# Editing a minibinder against a Listeria DUF1433 protein

The target is a DUF1433 domain-containing protein from Listeria.

Target sequence: MKHLENRALFNEQKEKVTLYLKHNIPDFKTVTFTNEEFNPIGISIDGYINTDKNLSFTAGKDVKIFSCSDELDKMFKEPRKGYDEILSGLKSYED

Starting minibinder: QKSLKGMNRQMRRSFIEILSAILKGEEVDGIPVLSPELRKDAEELLYFAENQNEKKKSSKPVPKEVIEVFDKIVKGEATKEELKELLKKLQ

Predicted complex (target, then binder):
């Protein structure tokens, strides 16, 4: 039961990370996830975008925390929108 | 006046957002009152920052000053003034 819940949790988080990347990176094409792990107090999801391993990132739960390589950081549109802001906008469009 | 803008920009934003949220809350005797949710968020950010520094995933690590202040926040020892000073250096 816990293994199935963990798999669903990581899949949900990967979808959130993908939305976050798509919204904040104008040149976004693809994402590749390389690692998912529990740490002592949370979740960590690693990956890279556009088939370029130099465009790497690590994201925390609900993308509340995000870190990336300097190369990827340069691709972010300013100002960055947090995941909650993006989600709120999507809900508005559904109406 | 030493700037902390040299860390990874996305990490810096995460610190700014969490500090801002804590500063909007209540305080007792100059110590911010952390909701259980904000405390967990601060703990996760601190752990994440330490892990990123250890793994050297960025050429712009989180400075020790930021780590030390957040350690005090998690322990309930940081004052509102200390948080404001850190926020000023991050912005």
């Amino acid at each position: 039961m816990k293994h199935l819940e963990n798999r669903a949790l990581f899949n949900e988080q990967k979808e959130k990370v993908t939305l976050y990347l798509k919204h904040n990176i104008p040149d976004f094409k693809t994402v590749t996830f390389t690692n998912e792990e529990f740490n002592p107090i949370g979740i960590s999801i690693d990956g890279y975008i556009n088939t370029d391993k130099n465009l790497s990132f690590t994201a925390g739960k609900d993308v509340k925390i995000f870190s990336c390589s300097d190369e990827l950081d340069k691709m972010f549109k300013e100002p960055r929108k947090g995941y909650d802001e993006i989600l709120s906008g999507l809900k508005s469009y559904e109406d | 006046q030493k700037s902390l803008k040299g860390m990874n920009r996305q990490m810096r934003r995460s610190f700014i957002e969490i500090l801002s949220a804590i500063l909007k809350g209540e305080e007792v005797d100059g110590i911010p009152v952390l909701s259980p949710e904000l405390r967990k968020d601060a703990e996760e950010l601190l752990y994440f920052a330490e892990n990123q520094n250890e793994k050297k995933k960025s050429s712009k690590p989180v400075p020790k000053e930021v780590i030390e202040v957040f350690d005090k926040i998690v322990k309930g020892e940081a004052t509102k003034e200390e948080l404001k000073e850190l926020l000023k250096k991050l912005q």

Nothing here was measured: every structure and every effect on binding is a computational prediction.

## The loop after helix 2 and the two helices

Trial 1 changes binder Ser59 to Lys. There is reason to expect that this leaves binding about where it was. The serine, in the loop after helix 2, hydrogen bonds to target Asp70, while the lysine finds no lasting partner. That bond appears to matter little, and the starting design remains the running best.

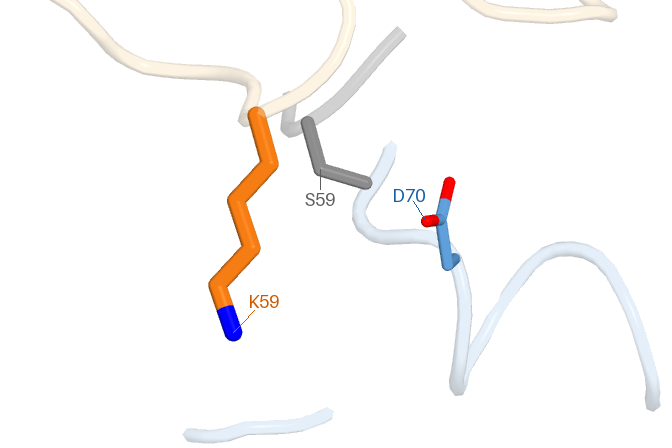
Ser59 to Lys near target Asp70, with the old side chain in gray, the new one in orange and target residues in blue. Throughout, dashed lines are the polar contacts of just the one model drawn; the text goes by what most predictions agree on, which may be fewer bonds.

Trial 2 combines Gln10 to Asp in helix 1 with Glu44 to Tyr in helix 2. Basically, the pair moves predicted binding nowhere, and neither edit is kept. Gln10 hydrogen bonds to target Asp73 and Arg80; the aspartate forms a salt bridge with Arg80 but brings a like charge close to Asp73 and loses touch with target Phe76. Tyr44 extends its position's reach from target Ile41 to Gly42, Gly60, Ile65 and the Ile43 backbone. Gains and losses may cancel.

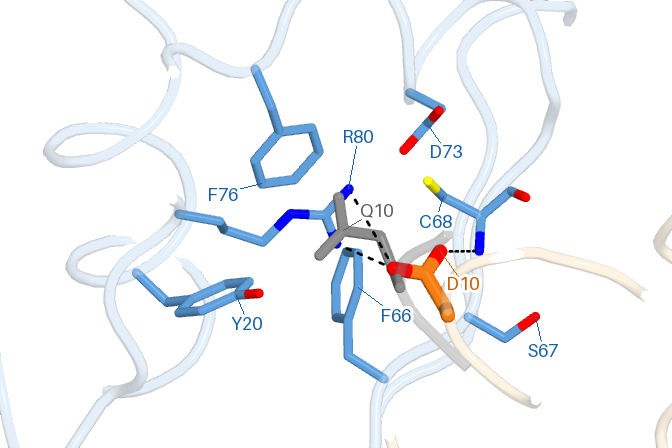
Gln10 to Asp among target residues including Phe66, Asp73, Phe76 and Arg80.

Trial 3 evaluates Ser59 to Arg, and the result is a tighter predicted binder, which becomes the running best. The arginine gives up the bond to target Asp70, lies against target Phe57 and Cys68, and hydrogen bonds to target Thr58 and Ser67. Since lysine brought no gain, the likely advantage is arginine's flat guanidinium group, rich in hydrogen bond donors, more than its charge alone.

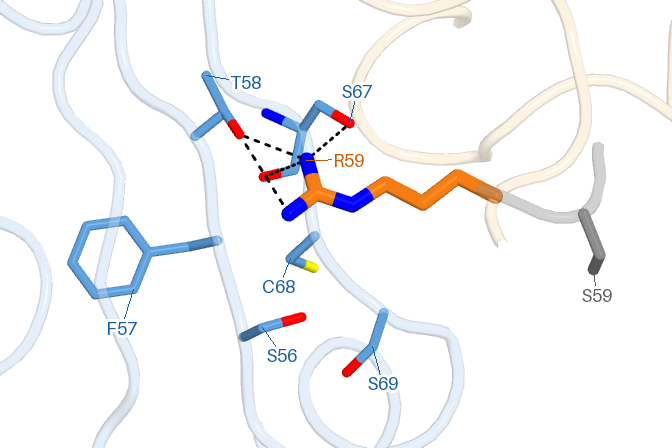
Ser59 to Arg beside target Phe57, Thr58, Ser67 and Cys68, with the old binder overlaid on the new pose.

Trial 4 makes Arg9 to His and Arg59 to Glu. Predicted affinity falls sharply, and the binder can no longer be placed on the target with confidence. The edits remove both Arg9's salt bridge to target Asp73 and the arginine that just proved useful. Less positive charge facing an acidic stretch of the target is a plausible cause, though the two edits cannot be separated.

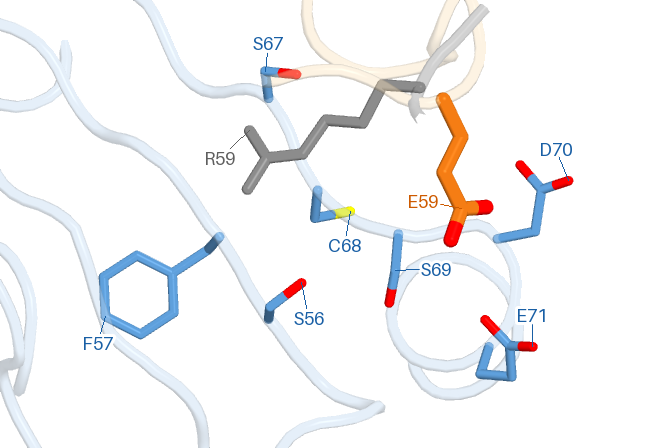
Arg59 to Glu, with target Phe57, Ser67, Asp70 and Glu71 among the residues shown.

## Helix 2 and its neighbors

Trial 5 changes Phe48 to Leu, and we'd expect weaker binding than the running best's. The ring in helix 2 spans target Thr58, Ala59, Gly60, Ile65 and Ser67. Leucine reaches only Ile65, and the binder shifts its position. Being hydrophobic is apparently not enough here, and a short, branched side chain may fit this surface poorly.

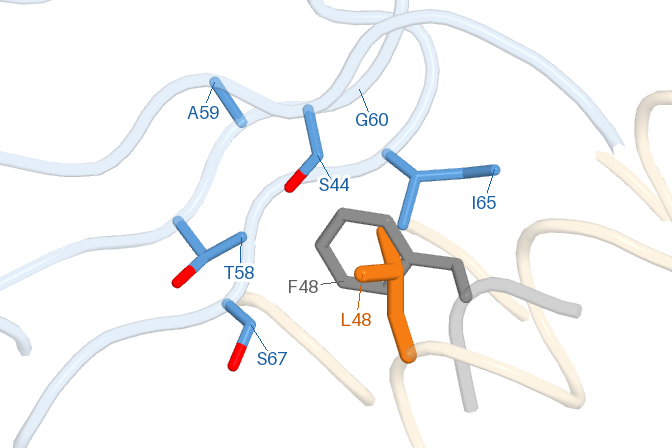
Phe48 to Leu against target Thr58, Ala59, Gly60, Ile65 and Ser67.

Trial 6 changes Glu37 to Lys, and there is reason to expect that it weakens binding. The glutamate, early in helix 2, forms a salt bridge with target Lys64. The new lysine holds no stable contact, and its charge now matches that of the former partner. Losing the ion pair is the simplest explanation, although binder Arg59 also slips off target Phe57.

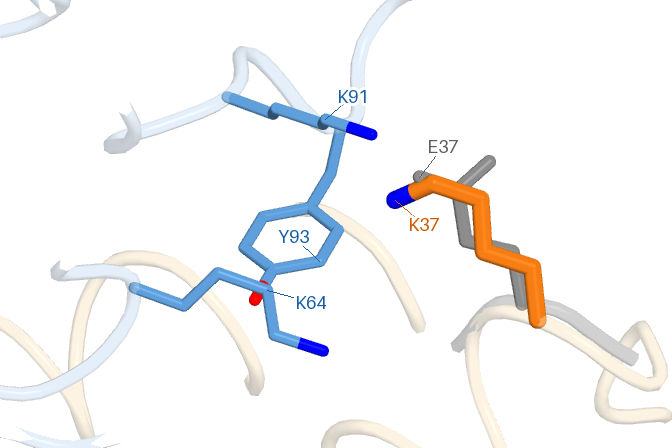
Glu37 to Lys, shown with target Lys64, Lys91 and Tyr93.

Trial 7 pairs Ser14 to Glu with Glu44 to Gln. Together they push predicted binding far downward, leaving no reliable model of the complex. Ser14, in helix 1, only grazes target Lys64, Ile65 and Phe66, while Glu44 rests against target Ile41. A larger, charged residue at 14 may not fit beside that mostly hydrophobic stretch, but this trial does not isolate it.

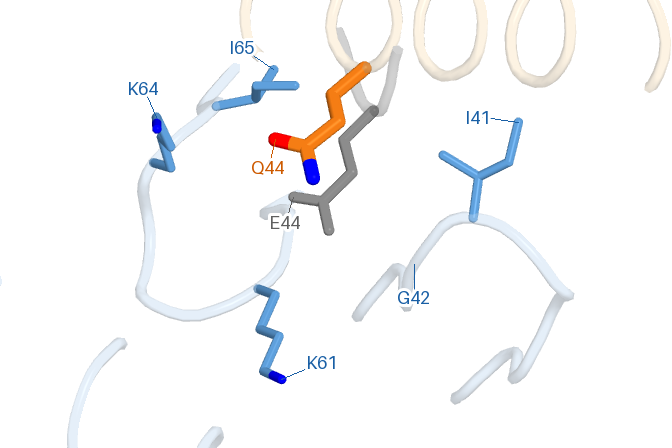
Glu44 to Gln near target Ile41, Gly42, Lys61, Lys64 and Ile65.

Trial 8 tests Tyr47 to Phe, giving a binder that is modelled as looser than the running best. Without its hydroxyl, this helix 2 ring still meets target Asn39 and Ile41 and even adds Gly42, so the local contacts do not explain the drop. Farther away, binder Gln10 loses its packing with target Arg80, and binder Arg59 with target Phe57.

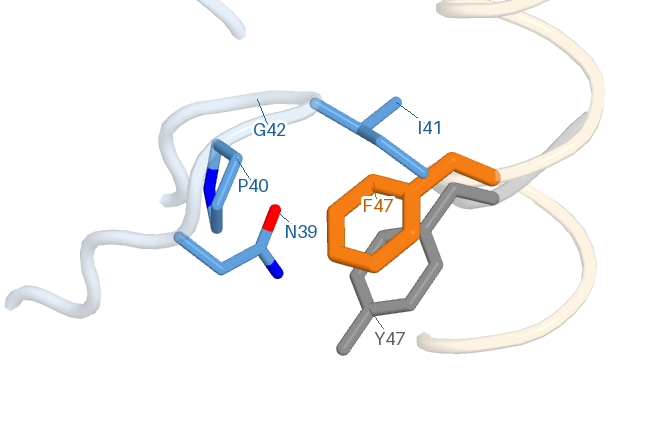
Tyr47 to Phe alongside target Asn39, Pro40, Ile41 and Gly42.

## The flanking loops

Trial 9 makes Asn8 to Tyr and Lys40 to Arg. For this variant, computed affinity falls. Asn8, in the loop before helix 1, hydrogen bonds to the backbone of target Cys68, whereas tyrosine simply leans on Cys68 and Ser69. Binder Arg59 also loses its bonds to target Thr58 and Ser67. Neither residue at binder position 40 engages the target steadily, so the bulky tyrosine is the likelier cause.

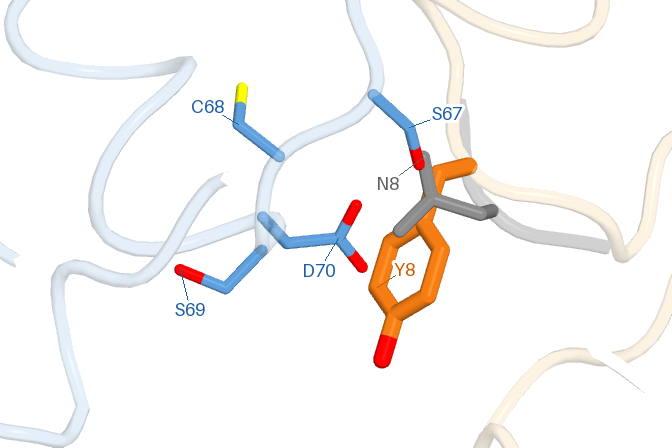
Asn8 to Tyr next to target Ser67, Cys68, Ser69 and Asp70.

Trial 10 combines Glu50 to Lys with Arg59 to Ser, and we'd expect binding to be weaker. Binder position 50, in helix 2, has no lasting target contact either way. Serine returns to target Asp70 and abandons arginine's contacts around target Thr58 and Ser67. This looks like trial 3 in reverse, and Ser59 to Arg is still the only edit carried forward.

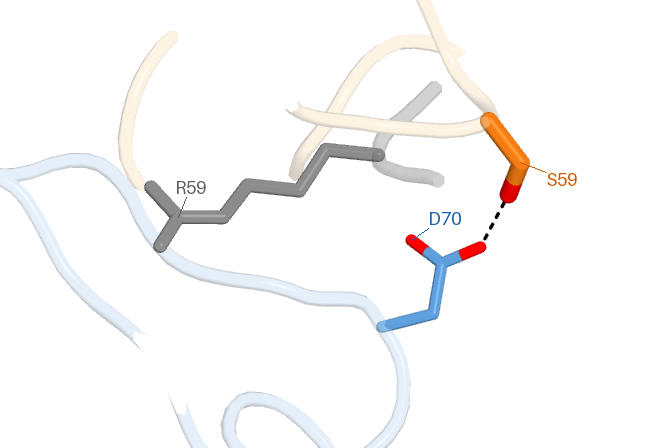
Arg59 to Ser near target Asp70, with the old binder superimposed on the new pose.

## Along the helical face and the loop beyond

Trial 11 makes Glu44 to Gln and Phe48 to Met. There is reason to expect stronger binding, and both edits join the running best. Where Glu44 rested on target Ile41, glutamine hydrogen bonds to the backbone of target Ile43 and touches Ile65. Methionine covers less than the ring did but, unlike leucine, retains target Thr58 as well as Ile65, perhaps through its longer, flexible chain.

The binder also settles differently, bringing its Asn8 into contact with target Asp70 and Asp73. Neither edit can take sole credit. Still, seeing Gln44 in an improved design points more firmly to Glu14 as the trouble in trial 7.

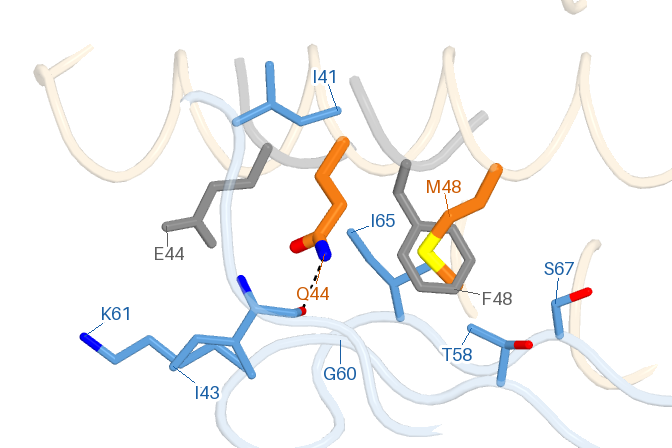
Phe48 to Met and Glu44 to Gln, with target Ile41, Ile43, Thr58, Ile65 and Ser67.

Trial 12 pairs Glu37 to Gln with Lys60 to Tyr. Basically, these push predicted binding downward. Neutral Gln37 cannot keep the salt bridge to target Lys64 and merely brushes target Lys61. In the loop, Tyr60 makes fuller contact with target Asp70 than lysine did. Read alongside trial 6, this suggests that the negative charge at binder position 37 matters, since even a similarly shaped amide seems a poor substitute.

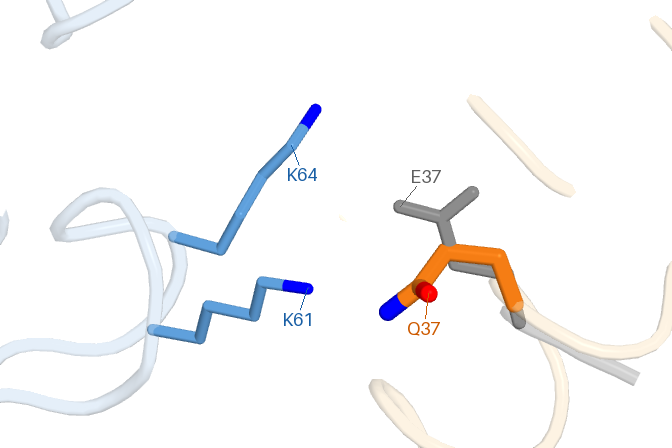
Glu37 to Gln, shown with target Lys61 and Lys64.

Trial 13 evaluates Glu17 to Ala with Arg59 to Lys, and the result is a looser predicted binder. Alanine drops a glancing contact between helix 1 and target Lys64. In the current pose, Arg59 forms a salt bridge with target Glu71 while sitting near the like charge of target Lys74. Lysine keeps only the hydrogen bond from its own backbone to target Asp70. The lost bridge may explain the decline, though alanine could contribute.

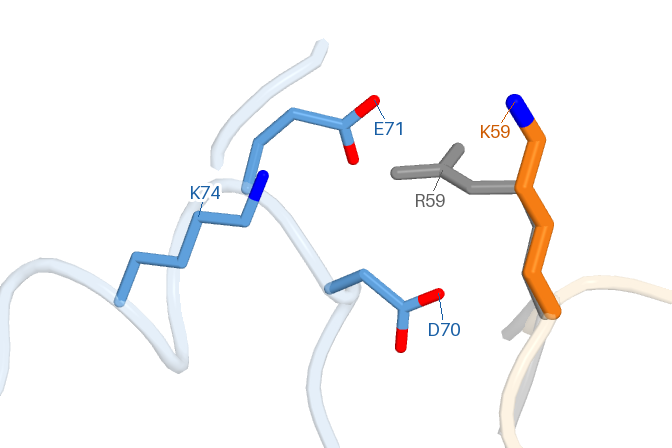
Arg59 to Lys beside target Asp70, Glu71 and Lys74.

Trial 14 makes Glu17 to Thr and Glu43 to Met. Predicted affinity rises, and this variant becomes the running best. Thr17 trades the faint contact with target Lys64 for a seat against target Gly89, while Met43 settles onto target Ile41, which the glutamate hardly reached. Target Tyr93 now meets binder Ala21 and Leu38 and hydrogen bonds to binder Asp41. Replacing charged side chains with less polar ones plausibly lets more surface close up, though each edit's share is unknown.

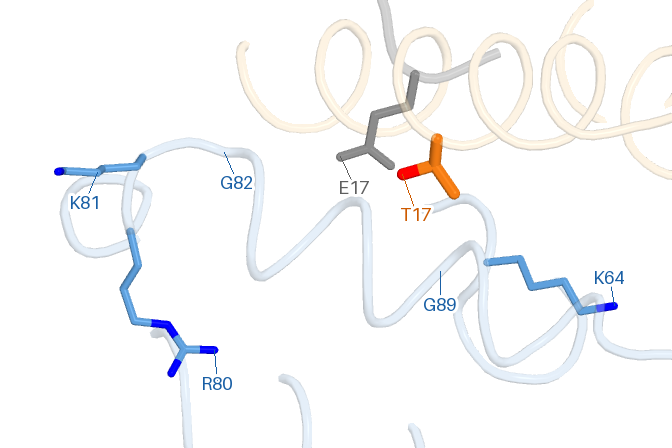
Glu17 to Thr, with target Lys64, Arg80 and Gly89 among the residues drawn.

Trial 15 combines Gln10 to Leu with Arg13 to Phe, and we'd expect much weaker binding than the running best's. Both original helix 1 residues hydrogen bond to target Tyr20, and neither new side chain can. Leucine preserves the contacts with target Phe66, Cys68 and Phe76, while phenylalanine lies against target Tyr83 and Leu87 instead of Glu85. Extra hydrophobic surface seems unable to replace the polar pairing.

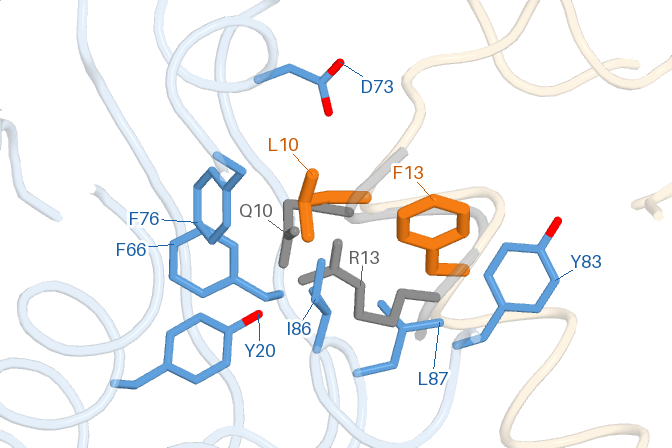
Gln10 to Leu and Arg13 to Phe amid target Tyr20, Phe66, Phe76, Tyr83 and Leu87.

Trial 16 makes Arg13 to Lys and Tyr47 to Val. There is reason to expect binding that is neither stronger nor weaker, so the running best stands. Lysine loses the hydrogen bond to target Tyr20 and only skims that residue, Gly89 and Leu90. Valine nestles against target Ile41, which Tyr47 scarcely meets in this pose. Either the edits offset each other or Arg13's bond is dispensable, which would trace trial 15's drop to losing Gln10 or adding the ring at 13.

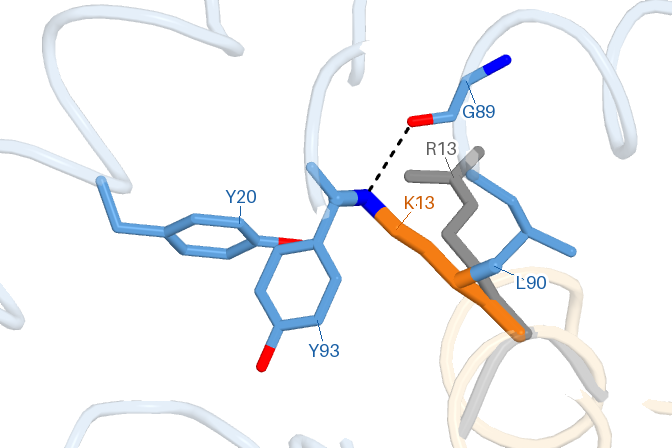
Arg13 to Lys near target Tyr20, Gly89, Leu90 and Tyr93, with the old binder overlaid on the new pose.

## The whole interface

The best design overall comes from trial 14 and is predicted to bind far better than the start. It carries Glu17 to Thr, Glu43 to Met, Glu44 to Gln, Phe48 to Met and Ser59 to Arg.

Final sequence: QKSLKGMNRQMRRSFITILSAILKGEEVDGIPVLSPELRKDAMQLLYMAENQNEKKKSRKPVPKEVIEVFDKIVKGEATKEELKELLKKLQ

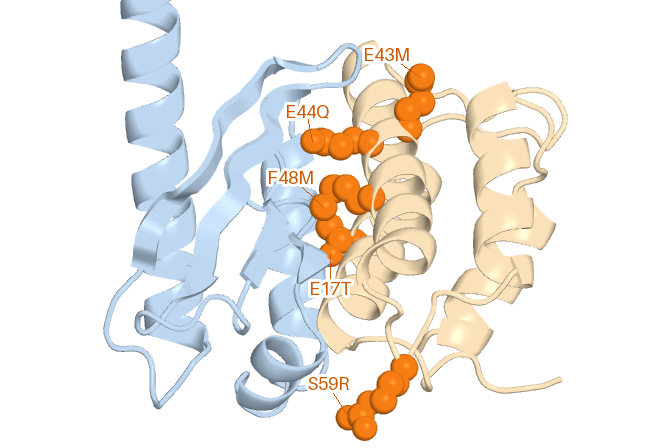
The final complex, with the target in pale blue, the binder in pale orange and side chains that differ from the start as orange spheres.

Around helix 1, the predictions favor keeping the polar anchors: Asn8 at the backbone of target Cys68, Arg9 paired with target Asp73, and Gln10 bonded to target Tyr20. They also favor small, uncharged residues farther along, with Ser14 against target Ile65 and Thr17 against target Gly89. Most of this evidence comes from paired edits, so the individual assignments are inferences.

On helix 2, the predictions favor a negative charge at 37 for target Lys64. Met43, Gln44 and Met48 together cover target Ile41, Ile65 and Thr58, combining flexible hydrophobic chains with an amide that bonds to the target backbone. At binder position 59, arginine fares best of the residues tried, even though its partners change with the pose.

The predictions disfavor removing the charge at binder position 37 and, at least in the earlier pose, leucine at 48 or phenylalanine at 47. The steepest predicted losses come from replacing Arg9 and Arg59 with histidine and glutamate, from the variant with glutamate at 14, and from making positions 10 and 13 hydrophobic together.